The target was a bacterial GIY-YIG domain-containing protein, possibly just one domain of it.

Target sequence: MPYIYILECADGAYYVGSTWDLEKRIWEHNNGLGANFTRKRLPVRLVHSEYSDEVSVAFAREKQVQGWSRAKKKALIEGRWGHLPGLARGSRPAK

Starting nanobody, numbered sequentially along the chain: EVQLVESGGGLVQAGGSLRLSCVASGISLSDKVLAWYRQPPGNERDWVATIKGEKVLPADSVKGRFTVSRDNAKNTLYLQMNSLEPEDTATYYCWDEDNDIWGQGTLVTVSS

A model of the two together, with the target as the first chain:
Amino acid sequence: MPYIYILECADGAYYVGSTWDLEKRIWEHNNGLGANFTRKRLPVRLVHSEYSDEVSVAFAREKQVQGWSRAKKKALIEGRWGHLPGLARGSRPAK
Amino acid sequence: EVQLVESGGGLVQAGGSLRLSCVASGISLSDKVLAWYRQPPGNERDWVATIKGEKVLPADSVKGRFTVSRDNAKNTLYLQMNSLEPEDTATYYCWDEDNDIWGQGTLVTVSS
């Protein structure tokens, strides 16, 4: 699964996953064929993606980002990583 | 209400061992994709290991030292931690990936 991606759900929550085919996977999510989390929060839209040429690296990155606070995920999405020190310390874990 | 409750944290000396438990209520842990994460002081949560079915995938930092198991009869996920080092100091959380439910955490402190 070379793509890691972040979706923004209808309620503003972020979902982090991985896939071989971004377009197909987003379609699956929006048609109720995706994860439980997103199925309850449709529609979703793609807000971030990363490509990795090694499956083990992509998996580890997916797991890393899944653990981040919402603020840290938002900083990644907006490309402001490093400009907001303490984002990870200032938030409770978010879904 | 669905809850995951971690326990078993505490103070342990480097080189020691500790077993954490995560007891679920309101859901069954059978057939779920479950994970352990840890949050060192002042940092984001770091992935520790994932269990899917009978397969356990550990992070490189804990491979060979930490073991994950699931007891469906007790609705409990376990993390066995061996050869602990000070850098393992963190609050440890269990996570139900399928339902995106986190526990409240249990603190593990490893002293040198």

Every structure here, and every gain, loss or lack of change, is a computational estimate rather than a measurement.

## Mutant 1: V33E + N99D

The binder's V33, in CDR1, had no stable contact, while N99, in CDR3, grazed the target's N36. Predicted affinity was higher with the pair, and this mutant became the template. E33 formed a salt bridge with target K63, whereas D99 still only brushed N36. The added charge pairing is the likelier explanation, though neither edit was tested alone.

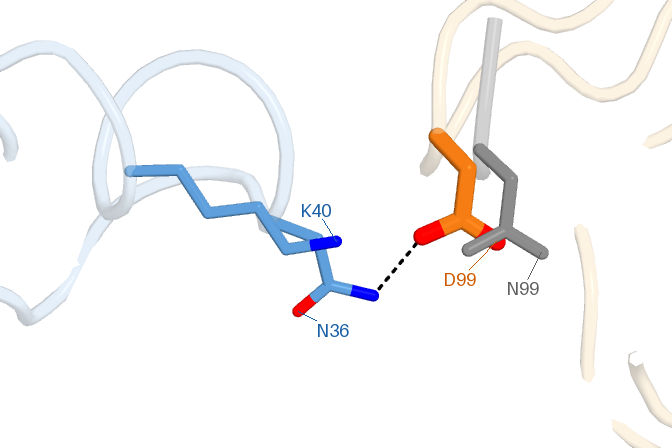
N99D is shown near target N36 and K40, with the old side chain gray, the new one orange and target residues blue. Here and below, any dashes link polar atoms that lie close in one sampled model; the text follows the consensus of the predictions, so the two can differ.

## Mutant 2: E97T

In CDR3, E97 made a salt bridge with target K63 and a hydrogen bond with Q66, despite lying near the like-charged E62. The calculation strongly disfavored threonine and found no reliable binding arrangement. A short, neutral side chain probably could not replace those polar contacts, even though it removed the repulsion.

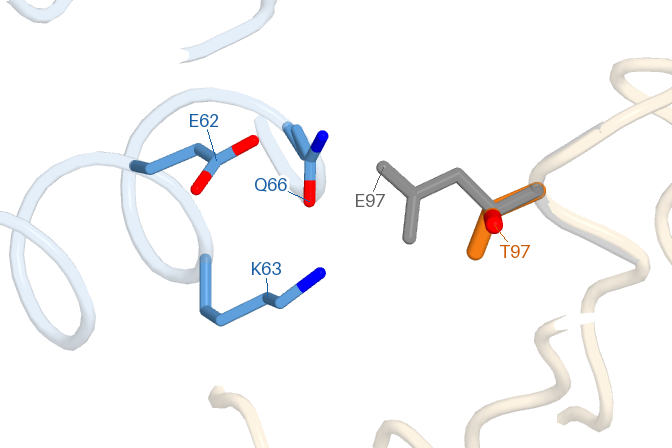
E97T is overlaid on the template's pose beside target E62, K63 and Q66.

## Mutant 3: E33I + K55L

Binder E33 was paired with target K63, and K55, in CDR2, had no lasting partner. This mutant underperformed in silico. Neither new side chain settled against the target, so the missing salt bridge is a plausible cause, although K55L may have contributed.

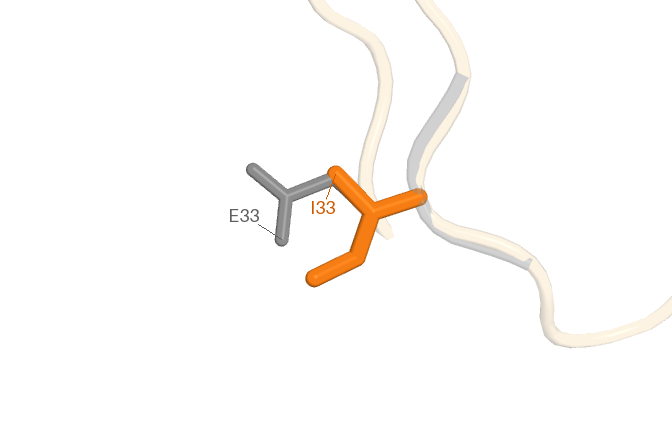
E33I is shown with the old binder overlaid on the new pose and no target residue close enough to draw.

## Mutant 4: E33L + D100P

These edits replaced the binder's E33, a partner of target K63, and D100, which rested against target F37 from CDR3. Predicted affinity was essentially unchanged, and the template was kept.

L33 only skimmed K63, while P100 lay against both Y15 and F37 of the target. Binder Y37 stopped packing against K63, and E97 lost its bonds to K63 and Q66. In exchange, hydrogen bonds appeared from binder Y37 to Q66, from the E97 backbone to Y15, and between the backbones of D98 and target N36. These contacts, with proline's nonpolar ring against the aromatics, may have offset the losses.

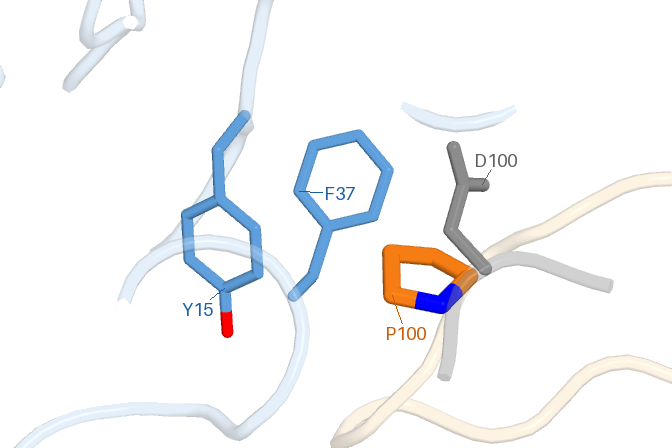
D100P is shown with target Y15 and F37.

## Mutant 5: D98W + D99P

Both of these CDR3 aspartates lay just within reach of target N36. By the model, the mutant was much less likely to bind, and it had no dependable pose. A bulky indole next to a backbone-restricting proline may have distorted the loop, but their effects cannot be separated.

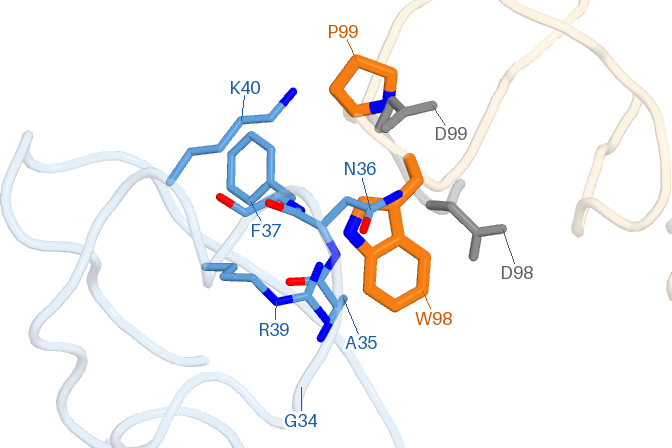
D98W + D99P is overlaid on the template's pose near target A35, N36, F37 and K40.

## Mutant 6: L57E

The binder's L57, in CDR2, leaned against target F59. Glutamate was expected neither to help nor to hurt, so leucine stayed. E57 still lay against the ring, presumably through its methylene groups, suggesting that this contact did not need a fully hydrophobic side chain.

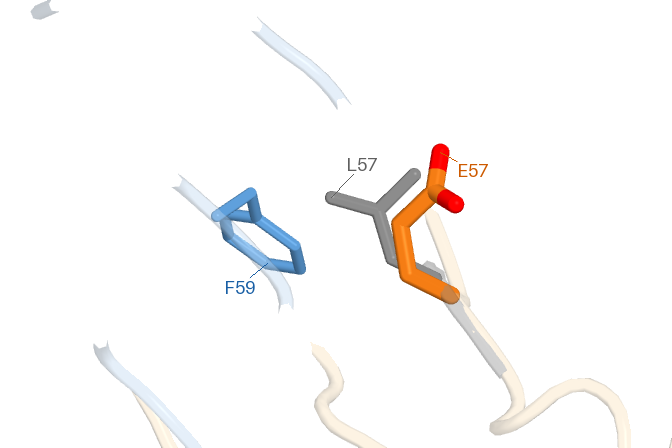
L57E is shown beside target F59.

## Mutant 7: T50W + W95T

T50, in CDR2, made glancing contact with target K63, and W95, in CDR3, packed against Q66. The combination underperformed badly in silico. W50 covered target F59 and K63, and D99 settled against N36. However, T95 had no stable contact, and framework R45 lost its hydrogen bond to the backbone of target G67. The new aromatic surface apparently did not make up for the old one.

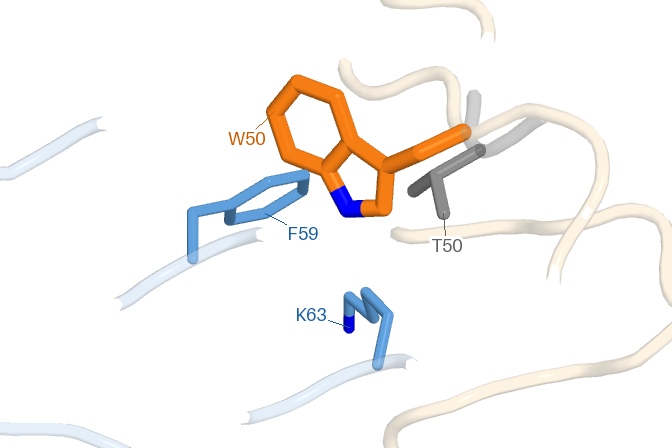
T50W is shown with target F59 and K63.

## Mutant 8: D98I + D99Y

The binder's D98 and D99, both at the fringe of target N36, were exchanged for larger, uncharged residues. Predicted affinity was far lower. I98 merely grazed target N36 and F37, Y99 stayed marginal to N36, and binder W102 came to rest on target G67. These contacts do not explain so large a drop, though the loop may prefer small polar residues here.

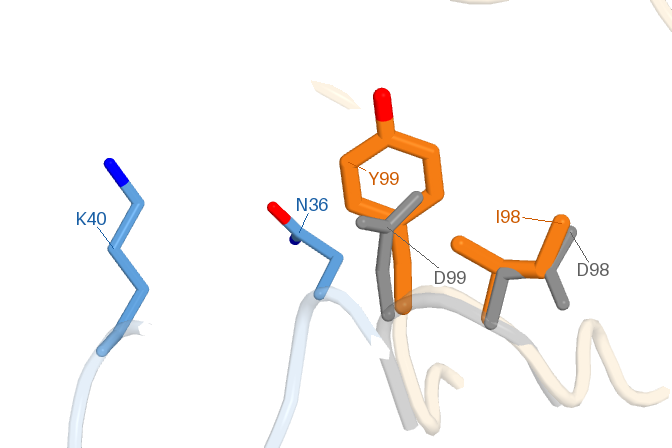
D98I + D99Y is shown near target N36 and K40.

## Mutant 9: E33L + E97L

Each of these binder glutamates formed a salt bridge with target K63, and E97 also bonded to Q66. The leucines were expected to hurt severely. No convincing pose emerged, plausibly because K63 was left without an acidic partner. Mutant 4 had also lost those bridges, but it had gained other contacts.

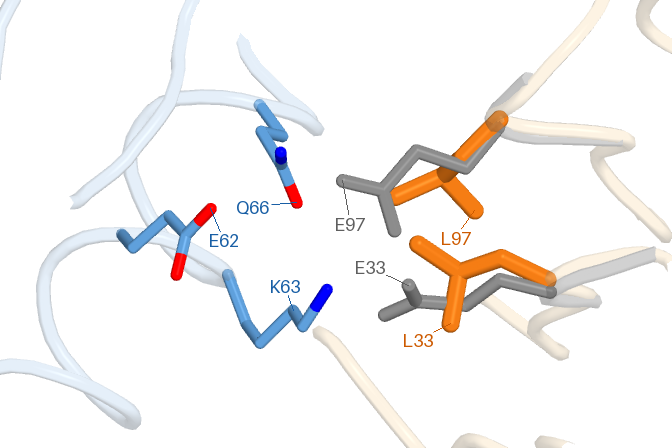
E33L + E97L is overlaid on the template's pose near target E62, K63 and Q66.

## Mutant 10: W95T

Here the binder's W95, which lay against target Q66, was edited alone. Threonine was heavily disfavored by the calculation, and the complex could not be placed with confidence. The broad indole probably supplied packing that a small side chain could not. This edit could by itself account for mutant 7, leaving the value of T50W unknown.

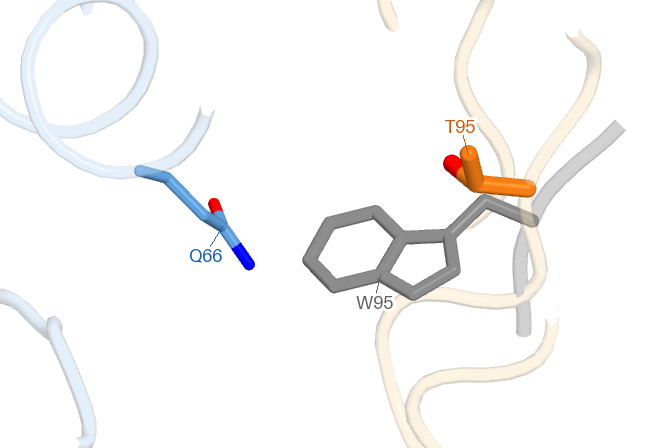
W95T is shown beside target Q66.

## Mutant 11: L57T + E97Y

Binder L57 contacted target F59, while E97 engaged K63 and Q66 close to E62. The model made this mutant far less likely to bind.

T57 still touched F59, and Y97 packed against target Y15 and Q66 and hydrogen-bonded to the V16 backbone. The binder shifted, gaining a salt bridge from D99 to target K40 but losing the bond from R45 to the G67 backbone. Tyrosine may have found its contacts at the expense of the original fit, although L57T could share the blame.

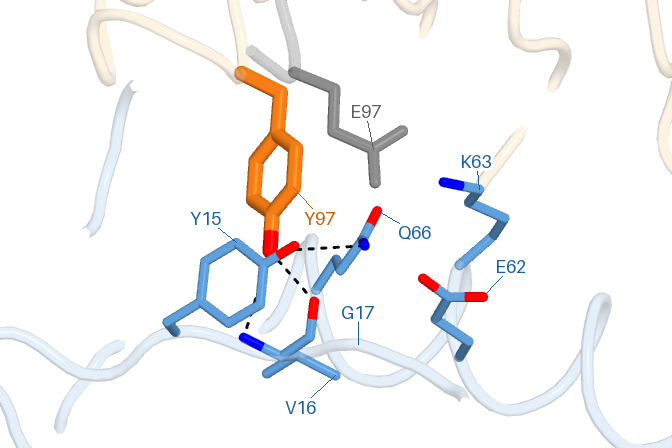
E97Y is shown among target Y15, V16, E62, K63 and Q66.

## Mutant 12: S28T

The binder's S28, in CDR1, had no persistent contact with the target. The calculation was indifferent to threonine, and the edit was not kept. T28 also stayed clear of the target, so the extra methyl presumably had little to act on.

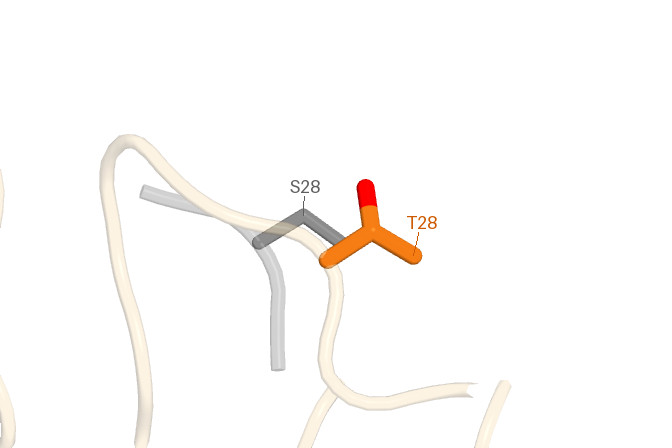
S28T is shown with no target residue near enough to draw.

## Mutant 13: L57F + E97T

This pair replaced the binder's L57, against target F59, and E97, the partner of K63 and Q66. Predicted affinity was lower. F57 kept the F59 contact, T97 held nothing steadily, and binder D46 and the W47 backbone gained hydrogen bonds to target Q64. The penalty was milder than for E97T alone, so aromatic packing by F57 may have cushioned the loss.

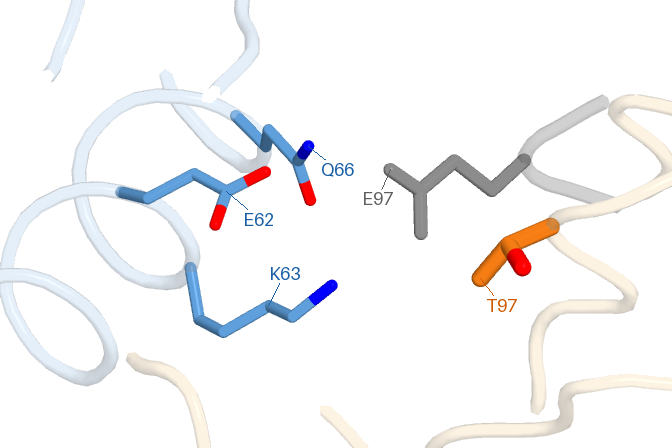
E97T is shown near target E62, K63 and Q66.

## Mutant 14: L29I

L29, in the binder's CDR1, made no sustained contact with the target. Isoleucine outperformed it in silico, and this mutant became the template.

I29 did not engage the target either. The new contacts were in CDR3, where D98 now packed against target A35 and hydrogen-bonded to the N36 backbone. The effect was probably indirect, perhaps through altered packing within the nanobody that positioned CDR3 better.

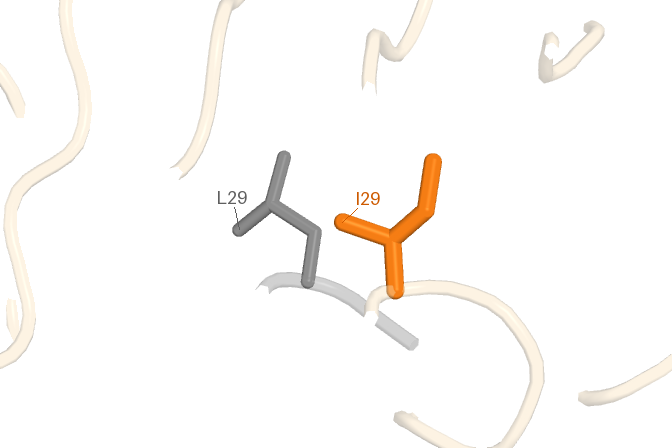
L29I is shown with no target residue within drawing range.

## Mutant 15: D98S

Binder D98 now lay against target A35 and N36, hydrogen-bonding to the N36 side chain and to the backbones of N36 and F37. Serine was expected to hurt. It kept a hydrogen bond to N36 and the backbone pairing with F37, but lost the packing and the bonds to the N36 backbone. A hydroxyl apparently replaced only part of what the carboxylate offered.

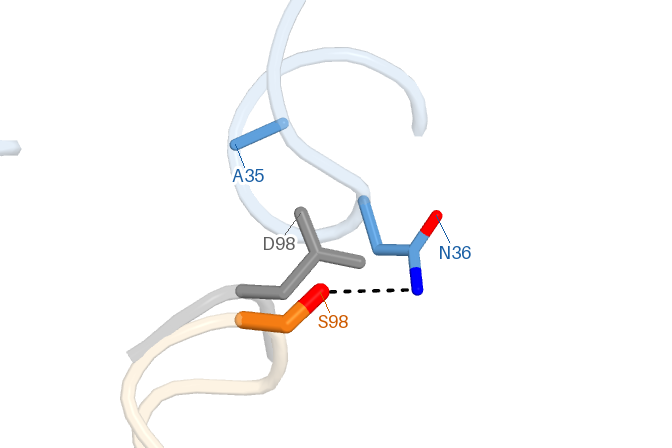
D98S is shown beside target A35 and N36.

## Mutant 16: E97Q + D98G

The binder's E97 held target K63 and Q66, and D98 gripped the loop from A35 to F37. The calculation disfavored this pair. Q97 hydrogen-bonded to K63 without the charge pairing or the Q66 bond, and G98 kept only the backbone pairing with N36 and F37. Either loss could explain the decline.

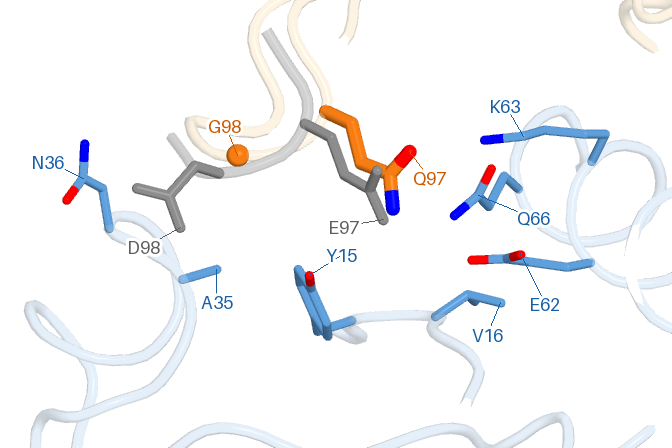
E97Q + D98G is shown near target A35, N36, E62, K63 and Q66.

## Mutant 17: K32N + W95Y

K32, in CDR1, brushed target N36, and binder W95 rested on Q66. Predicted affinity fell sharply.

N32 had no stable partner, though Y95 both packed against Q66 and hydrogen-bonded to it. Binder Y37 moved its packing from K63 to Q66, T50 met target F59, and D98 lost its A35 contact and a bond to the N36 backbone. Either edit may have unsettled CDR3, and keeping an aromatic at 95 was not enough in this pair.

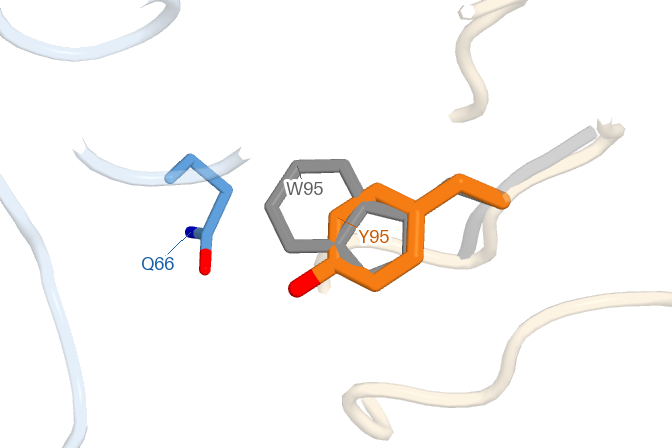
W95Y is shown beside target Q66.

## Mutant 18: D98V

Valine replaced the binder's D98, which was hydrogen-bonded along target N36 and F37 and packed against A35. The mutant was much less likely to bind, by the model. V98 scarcely reached N36, and D99 lost its own hydrogen bond to that residue. Binder W47 and T50 picked up packing on target A60 and F59, respectively. A branched, nonpolar side chain seems to have disrupted even the backbone pairing that serine and glycine partly or fully preserved.

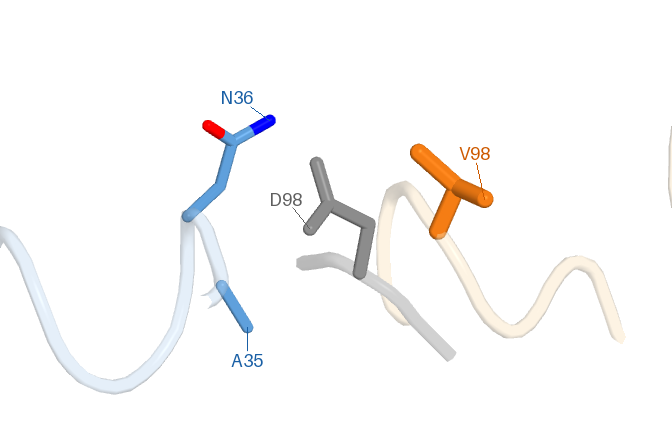
D98V is shown near target A35 and N36.

## What the target wants

The best design was mutant 14, carrying L29I + V33E + N99D. Its predicted affinity was far higher than that of the starting nanobody, with moderate confidence in the modelled interface.

Final sequence: EVQLVESGGGLVQAGGSLRLSCVASGISISDKELAWYRQPPGNERDWVATIKGEKVLPADSVKGRFTVSRDNAKNTLYLQMNSLEPEDTATYYCWDEDDDIWGQGTLVTVSS

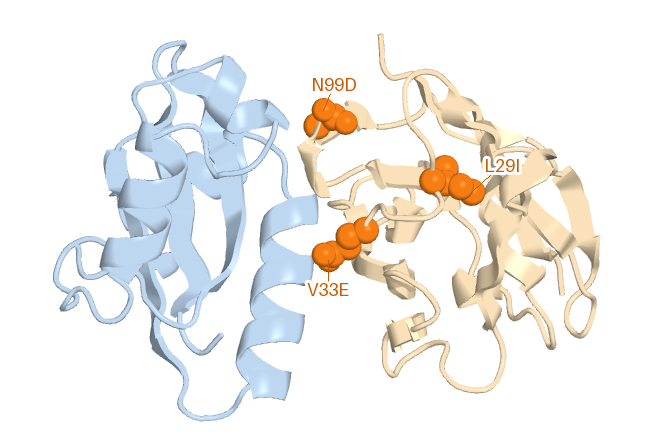
The final complex is shown with the target pale blue, the binder pale orange and side chains that differ from the start as orange spheres.

The predictions favor acidic partners for the target's helical K63, supplied by binder E33 and E97, with E97 also reaching Q66. They favor tryptophan at binder position 95 against Q66, and aspartate at 98 along the target's A35 to F37 loop, supported by D99 at N36 and D100 at F37. Isoleucine is preferred to leucine at 29, apparently indirectly.

The framework carried the rest of the modelled interface: Y37 on target K63 and G67, E44 on W68, S69 and K72, R45 on G67, and W47 on F59 and K63. These were never edited, so their preferences remain untested. Binder position 57 looked permissive, with every side chain tried reaching F59.

The calculations argue against neutral replacements for E97, a small residue at 95, and hydrophobic residues at 98. Giving up the salt bridges to K63 was tolerated only in the mutant that also put proline at 100, and even that brought no predicted gain.